Q: The target is a bacterial type II toxin-antitoxin system RelE/ParE family toxin.

Target sequence: MRIFKTRHFQRWVRKTALSDAALRKAVQEMTAGLIDTDLGGGVVKKRIGLAGRGKRGGARTLVATNKGNRWFFLFGFEKSERDNIGGDELQALQAYAADLLLLSAAHLDAAVADGALLEITDD

Starting nanobody, numbered sequentially along the chain: EVQLQASGGGLVQAGGSLRLSCAASGSIFGLPGKAWYRQSPGKERELVAKSIGGKTSYADSVKGRFTISNDAAKNTVDLQMNSLKPEDTAVYYCNAESIIFRGARISVESVWGQGTQVTVSS

A: Every structure and outcome here reflects how a prediction model sees the interface, not a laboratory measurement.

Q: The first mutant combines G103A, R105K and I106V in the binder's CDR3. G103 grazes target F75, and R105 grazes target F75, R82 and E89. I106 packs against target F75, E89 and L93, with a backbone hydrogen bond to E89. What happens?

A: Predicted affinity falls, so the starting design stays. The mutant has no reliably modelled pose, and no single mutation can be blamed.

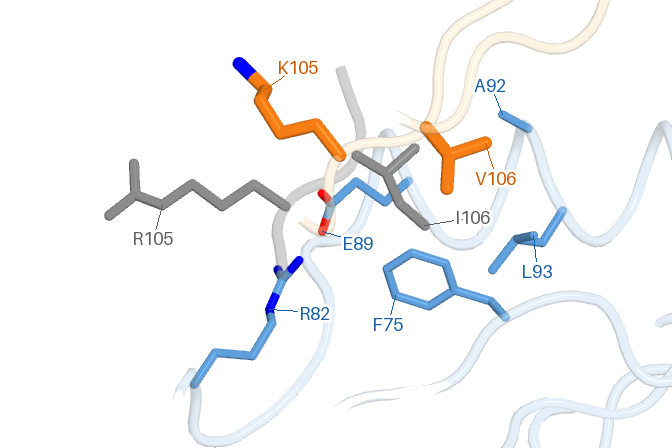
I106V and R105K are shown near target F75, R82, E89 and L93, with old side chains gray, new ones orange and target residues blue. The close-ups each come from a single predicted structure, whose polar contacts are dashed; a bond that most other predictions lack is treated as absent in the text.

Q: What about F29I, I52K and S98T, one in each CDR? F29 rests on target L103, I52 brushes target A95, and S98 has no steady contact.

A: This mutant ranks higher and becomes the best design so far. I29 still meets L103, K52 packs against A95, and binder G54 gains a backbone hydrogen bond to target D99. A closer CDR2 fit may help, though the mutations are not tested separately.

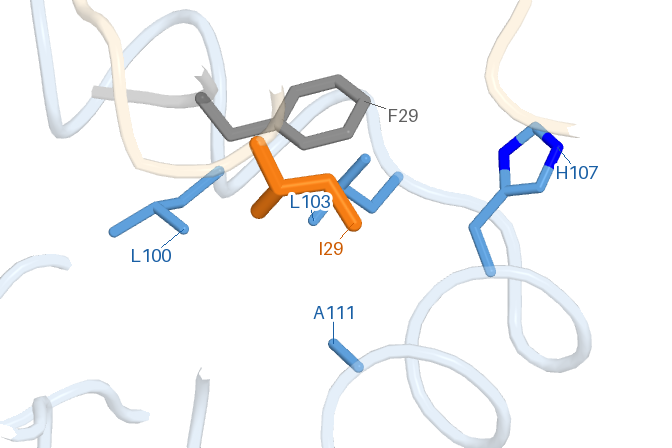
F29I is shown with target L100, L103, H107 and A111.

Q: In CDR3, A104 contacts target E81 and R82, with a backbone hydrogen bond to R82. What does A104Y do?

A: Predicted affinity is about the same, and alanine stays. Tyrosine keeps those contacts and adds a hydrogen bond to E81, which may merely replace bonds to water.

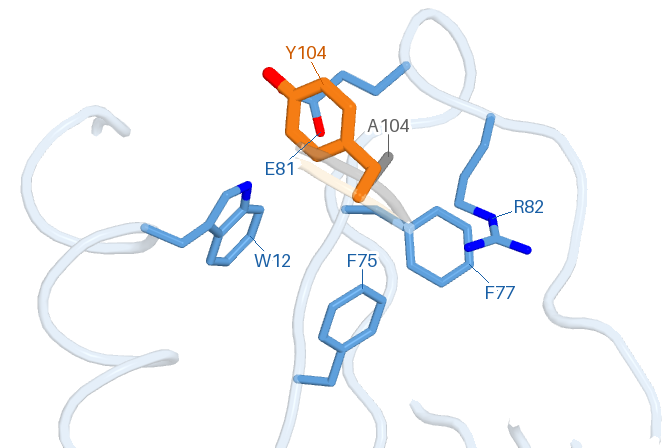
A104Y is shown with target F75, E81 and R82.

Q: Next come K34V, G53L and F101Y. K34 in CDR1 forms a salt bridge with target D99, G53 in CDR2 skims target A95, A98 and D99, and F101 in CDR3 lies against target H8 and F75.

A: Predicted affinity is far lower, and none is kept. No dependable pose emerges. Losing the charge pair, crowding at position 53 or burying a hydroxyl could each contribute.

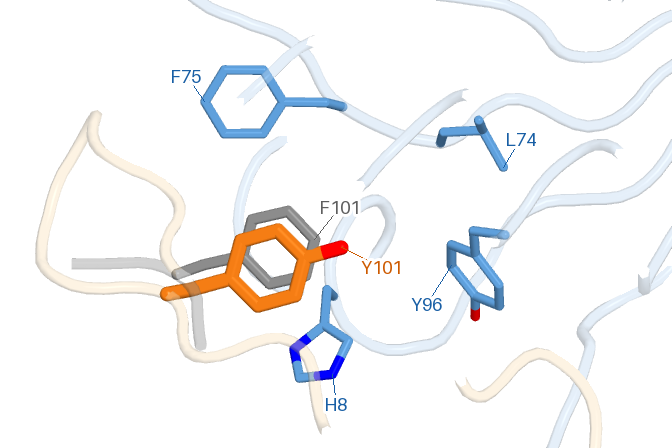
F101Y is shown with target H8, L74, F75 and Y96.

Q: How do K52Y, I99Y and R105A fare? K52 touches target A95, I99 in CDR3 touches target Y96, and R105 lies against target R82 despite their like charges.

A: They score far below the best design so far. Without a trustworthy pose, contacts cannot explain the drop.

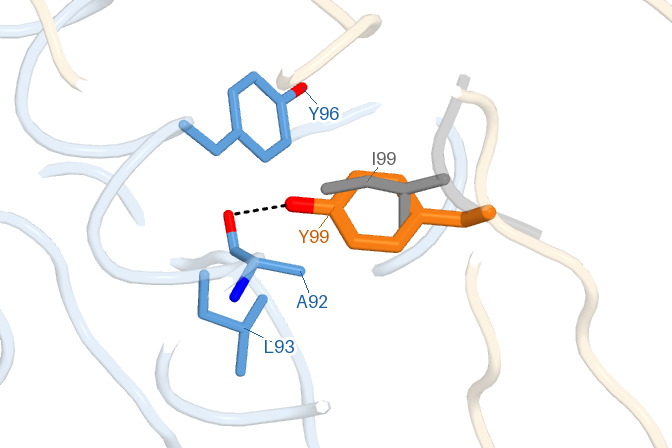
I99Y is shown with target A92, L93 and Y96.

Q: And I99Y alone, replacing that contact with target Y96?

A: It ranks lower, so isoleucine stays. The pose is again uncertain, but the larger ring may fit poorly against the target helix. The triple mutant's steeper fall suggests that K52Y, R105A or both add harm.

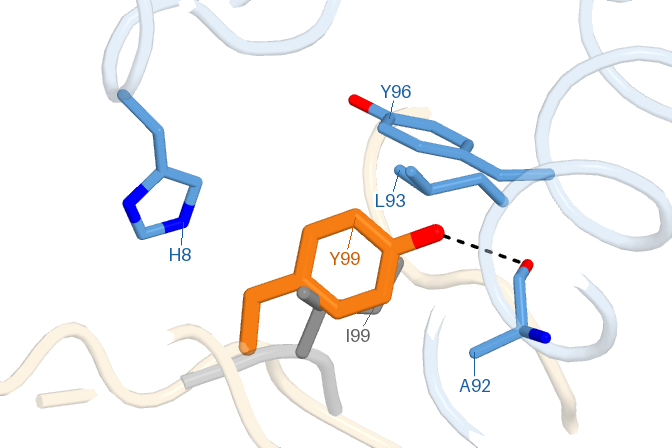
I99Y is shown with target H8, A92, L93 and Y96.

Q: G53I adds a branched side chain where glycine only skims target A95, A98 and D99. What follows?

A: It is predicted to weaken binding and is dropped. I53 packs against A95 and A98, but binder G54 loses its hydrogen bond to D99, and binder R105 stops packing on target R82. The bulk probably displaces the CDR2 backbone.

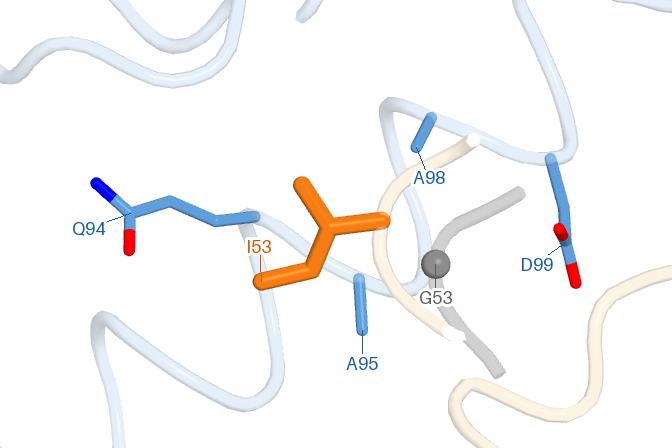
G53I is shown with target A95, A98 and D99.

Q: What of I106Y, where isoleucine sits against target F75, E89 and L93?

A: Predicted affinity is lower, so I106 remains. Tyrosine keeps the contacts and adds a hydrogen bond to the E89 backbone, while binder R105 gains a salt bridge to E89. However, binder P32 loses its packing on target A95. The ring may shift the binder, costing more than the new bonds return.

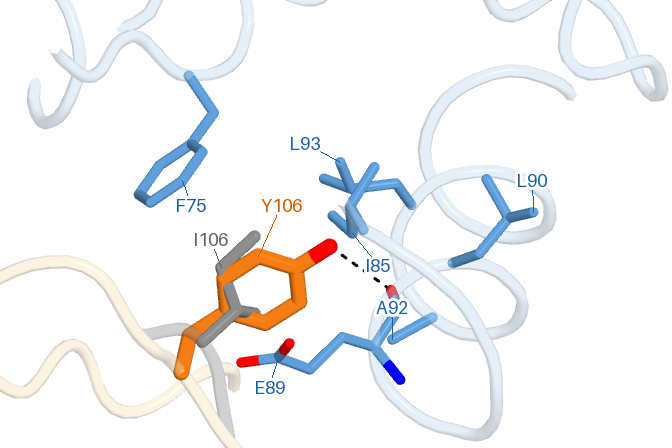
I106Y is shown with target F75, E89 and L93.

Q: G30 in CDR1 makes glancing contact with target Y96. How does G30S compare?

A: It ranks about level, and glycine is retained. Serine hardly reaches Y96 either.

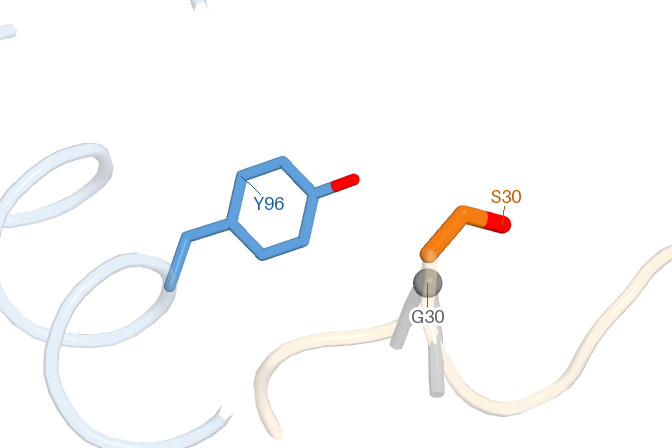
G30S is shown with target Y96.

Q: Suppose G30I, G53I and I106Q come together. G30 grazes target Y96, G53 grazes target A95, A98 and D99, and I106 packs against target F75, E89 and L93.

A: Predicted affinity falls sharply, and all are discarded. The binder cannot be placed with confidence. G53I is already unfavorable alone, and bulk at position 30 or a polar amide beside F75 and L93 may compound that.

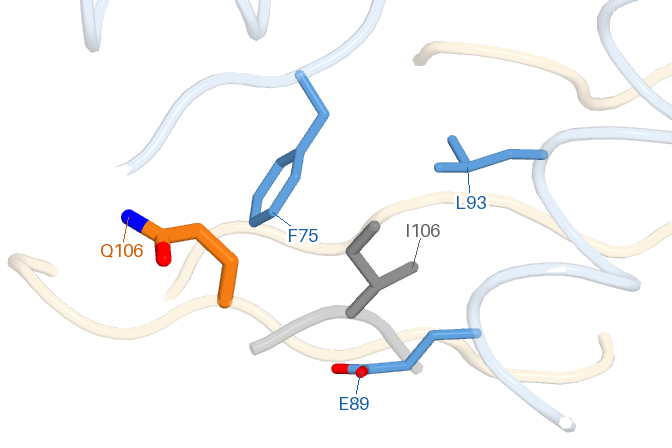
I106Q, laid onto the earlier design's pose, is shown with target F75, E89 and L93.

Q: What if I106V alone shortens the side chain touching target F75, E89 and L93?

A: Predicted affinity is essentially unchanged, and isoleucine stays. Valine loses L93 but keeps the other contacts, including the backbone hydrogen bond. This hints that the first mutant's decline involves G103A or R105K, although the background differs.

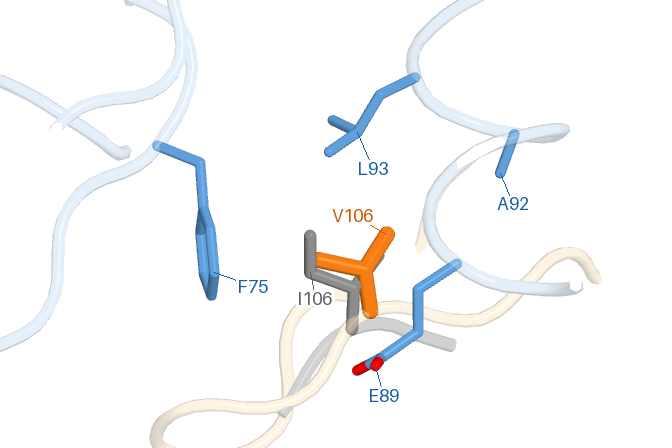
I106V is shown with target F75, E89, A92 and L93.

Q: In the best design so far, P32 in CDR1 rests on target A95 and Y96. What does P32I do?

A: Predicted affinity rises greatly, and the mutation is carried forward. I32 covers target A92 as well as A95 and Y96. Binder I99 also gains A92 and binder F101 gains Y96, though binder I29 leaves target L103. Replacing rigid proline with a branched hydrophobic residue plausibly lets CDR1 and CDR3 pack as one surface along the helix.

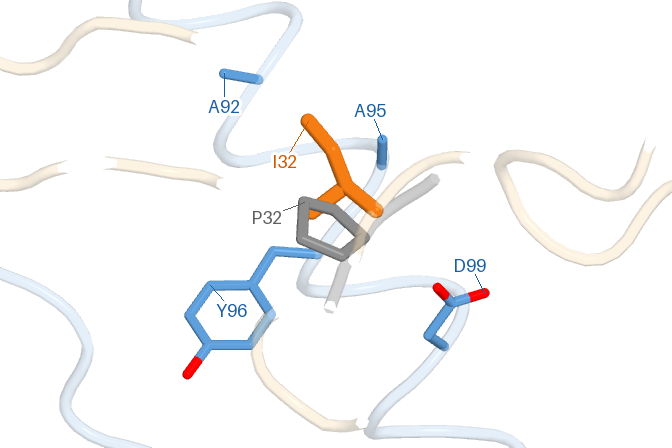
P32I is shown with target A92, A95, Y96 and D99.

Q: How about I28T and L31I in CDR1, with G53A? I28 has no stable contact, L31 brushes target D99, and G53 skims target A95, A98 and D99.

A: Together they are predicted to strengthen binding, giving a new best design so far. A53 packs against A95, while T28 stays clear and I31 only brushes D99. The gain comes despite binder K34 losing its salt bridge to D99 and binder A104 losing contact with target E81. A methyl group may fit where isoleucine is too large, but G53A is not isolated here.

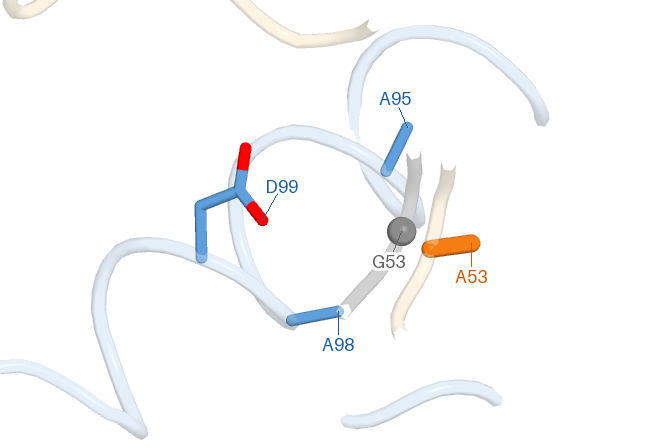
G53A is shown with target A95, A98 and D99.

Q: Consider I32A, I99V and A104L. I32 touches target A92, A95 and Y96, I99 touches target A92, L93 and Y96, and A104 packs against and hydrogen bonds to target R82.

A: The mutant ranks far lower and is set aside. A32 retains only A95, V99 loses L93, and binder I29 loses target L100. L104 keeps the backbone bond but packs against target E81. Binder G103 gains a backbone hydrogen bond to target H8, and binder V108 packs against A92. Thinner hydrophobic packing probably outweighs these additions.

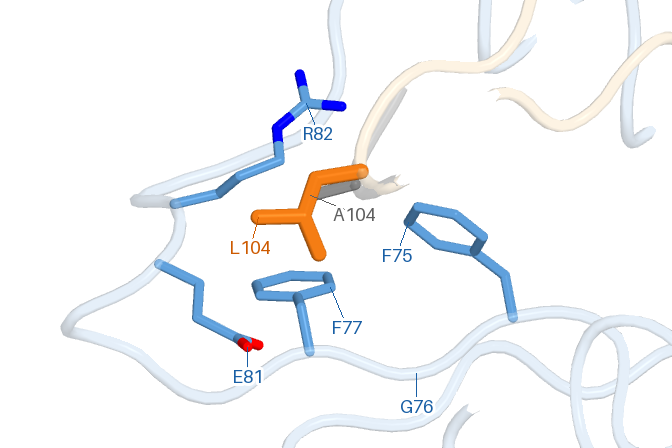
A104L is shown with target F75, E81 and R82.

Q: S110 in CDR3 has no lasting target contact. What comes of S110D?

A: It scores about even with the best design so far and is not adopted. Aspartate makes no steady contact either, so its charge probably matters little.

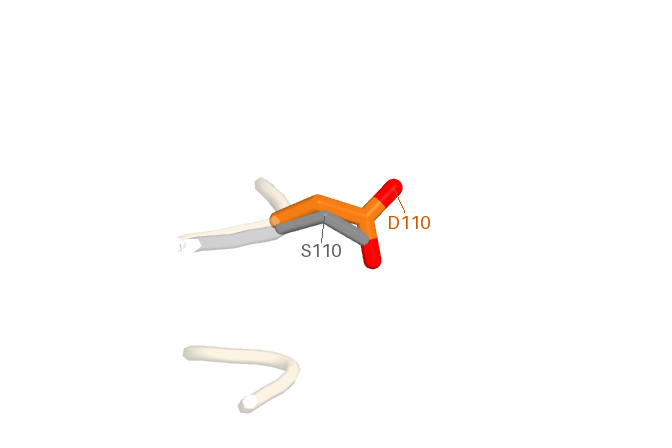
S110D is shown, with no target residue close enough to draw.

Q: And V108F in CDR3, where valine just reaches target A92?

A: Predicted affinity falls steeply, so valine stays. F108 has no persistent target contact, although binder G103 gains a backbone hydrogen bond to target H8. The contacts do not explain so large a loss; perhaps the ring disturbs the loop's shape.

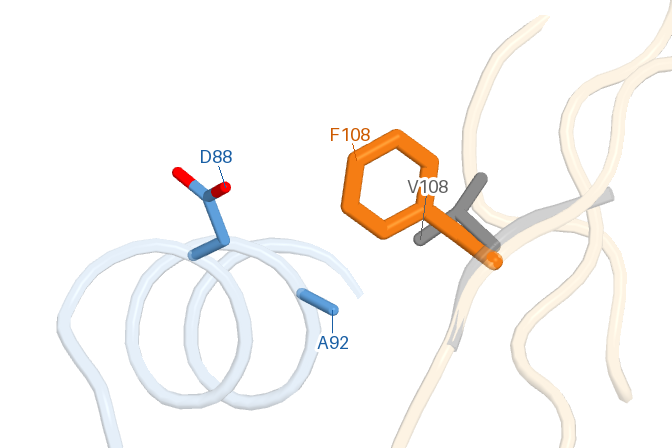
V108F is shown with target D88 and A92.

Q: What about I32T, F101S and R105K? I32 covers target A92, A95 and Y96, F101 meets target H8, F75, L93 and Y96, and R105 is near the like-charged target R82.

A: This mutant scores far below the best design so far. T32 keeps only Y96, S101 keeps only F75, and K105 grazes target R82 and E89. Binder I99 gains a backbone hydrogen bond to H8. Swapping hydrophobic side chains for smaller polar ones is the likely cost, though R105K may contribute.

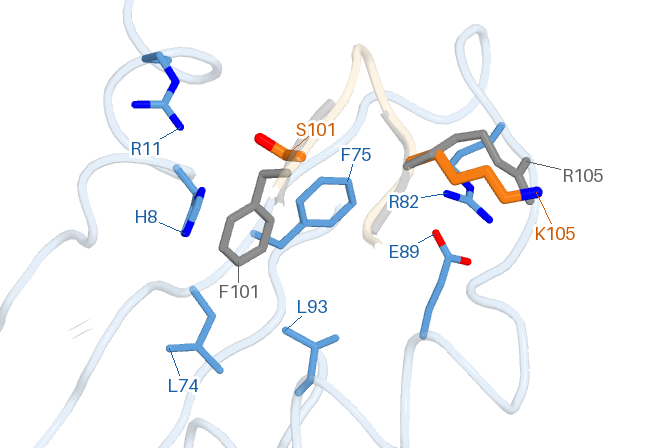
F101S and R105K are shown with target H8, F75, R82, E89 and L93.

Q: Which design is best overall?

A: It carries I28T, F29I, L31I, P32I, I52K, G53A and S98T. Its predicted affinity is far higher than the starting design's, and its interface is modelled with confidence.

Final sequence: EVQLQASGGGLVQAGGSLRLSCAASGSTIGIIGKAWYRQSPGKERELVAKSKAGKTSYADSVKGRFTISNDAAKNTVDLQMNSLKPEDTAVYYCNAETIIFRGARISVESVWGQGTQVTVSS

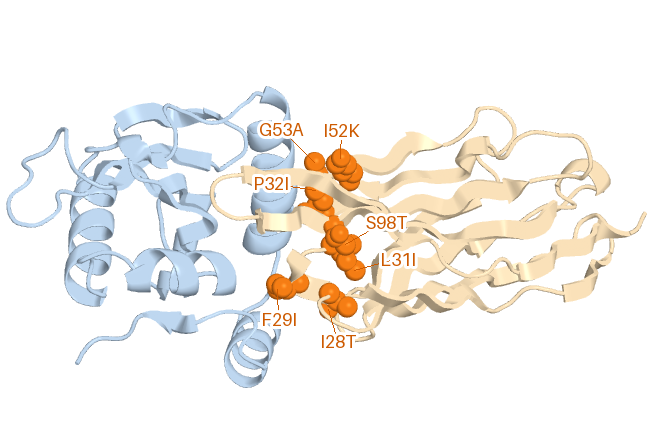
The final complex is shown with the target pale blue, the binder pale orange and side chains that differ from the start as orange spheres.

Q: What does this target want from a binder?

A: The predictions favor hydrophobic packing along the target helix bearing A92, L93, A95 and Y96, extending to target F75 and H8. On the binder, that means isoleucine at 32, the clearest single gain, with isoleucine at 99, phenylalanine at 101, and isoleucine or valine at 106. Binder A104 and I106 add backbone hydrogen bonds to target R82 and E89. Nearby, binder K52 and the small A53 rest on target A95, while binder I29 reaches target L100 and A116.

The predictions disfavor tyrosine at binder positions 99 and 106, phenylalanine at 108, bulk at 53, and combinations that shrink the central hydrophobic residues or make them polar. Extra hydrogen bonds and salt bridges do not reliably raise predicted affinity; a close nonpolar fit appears to matter more.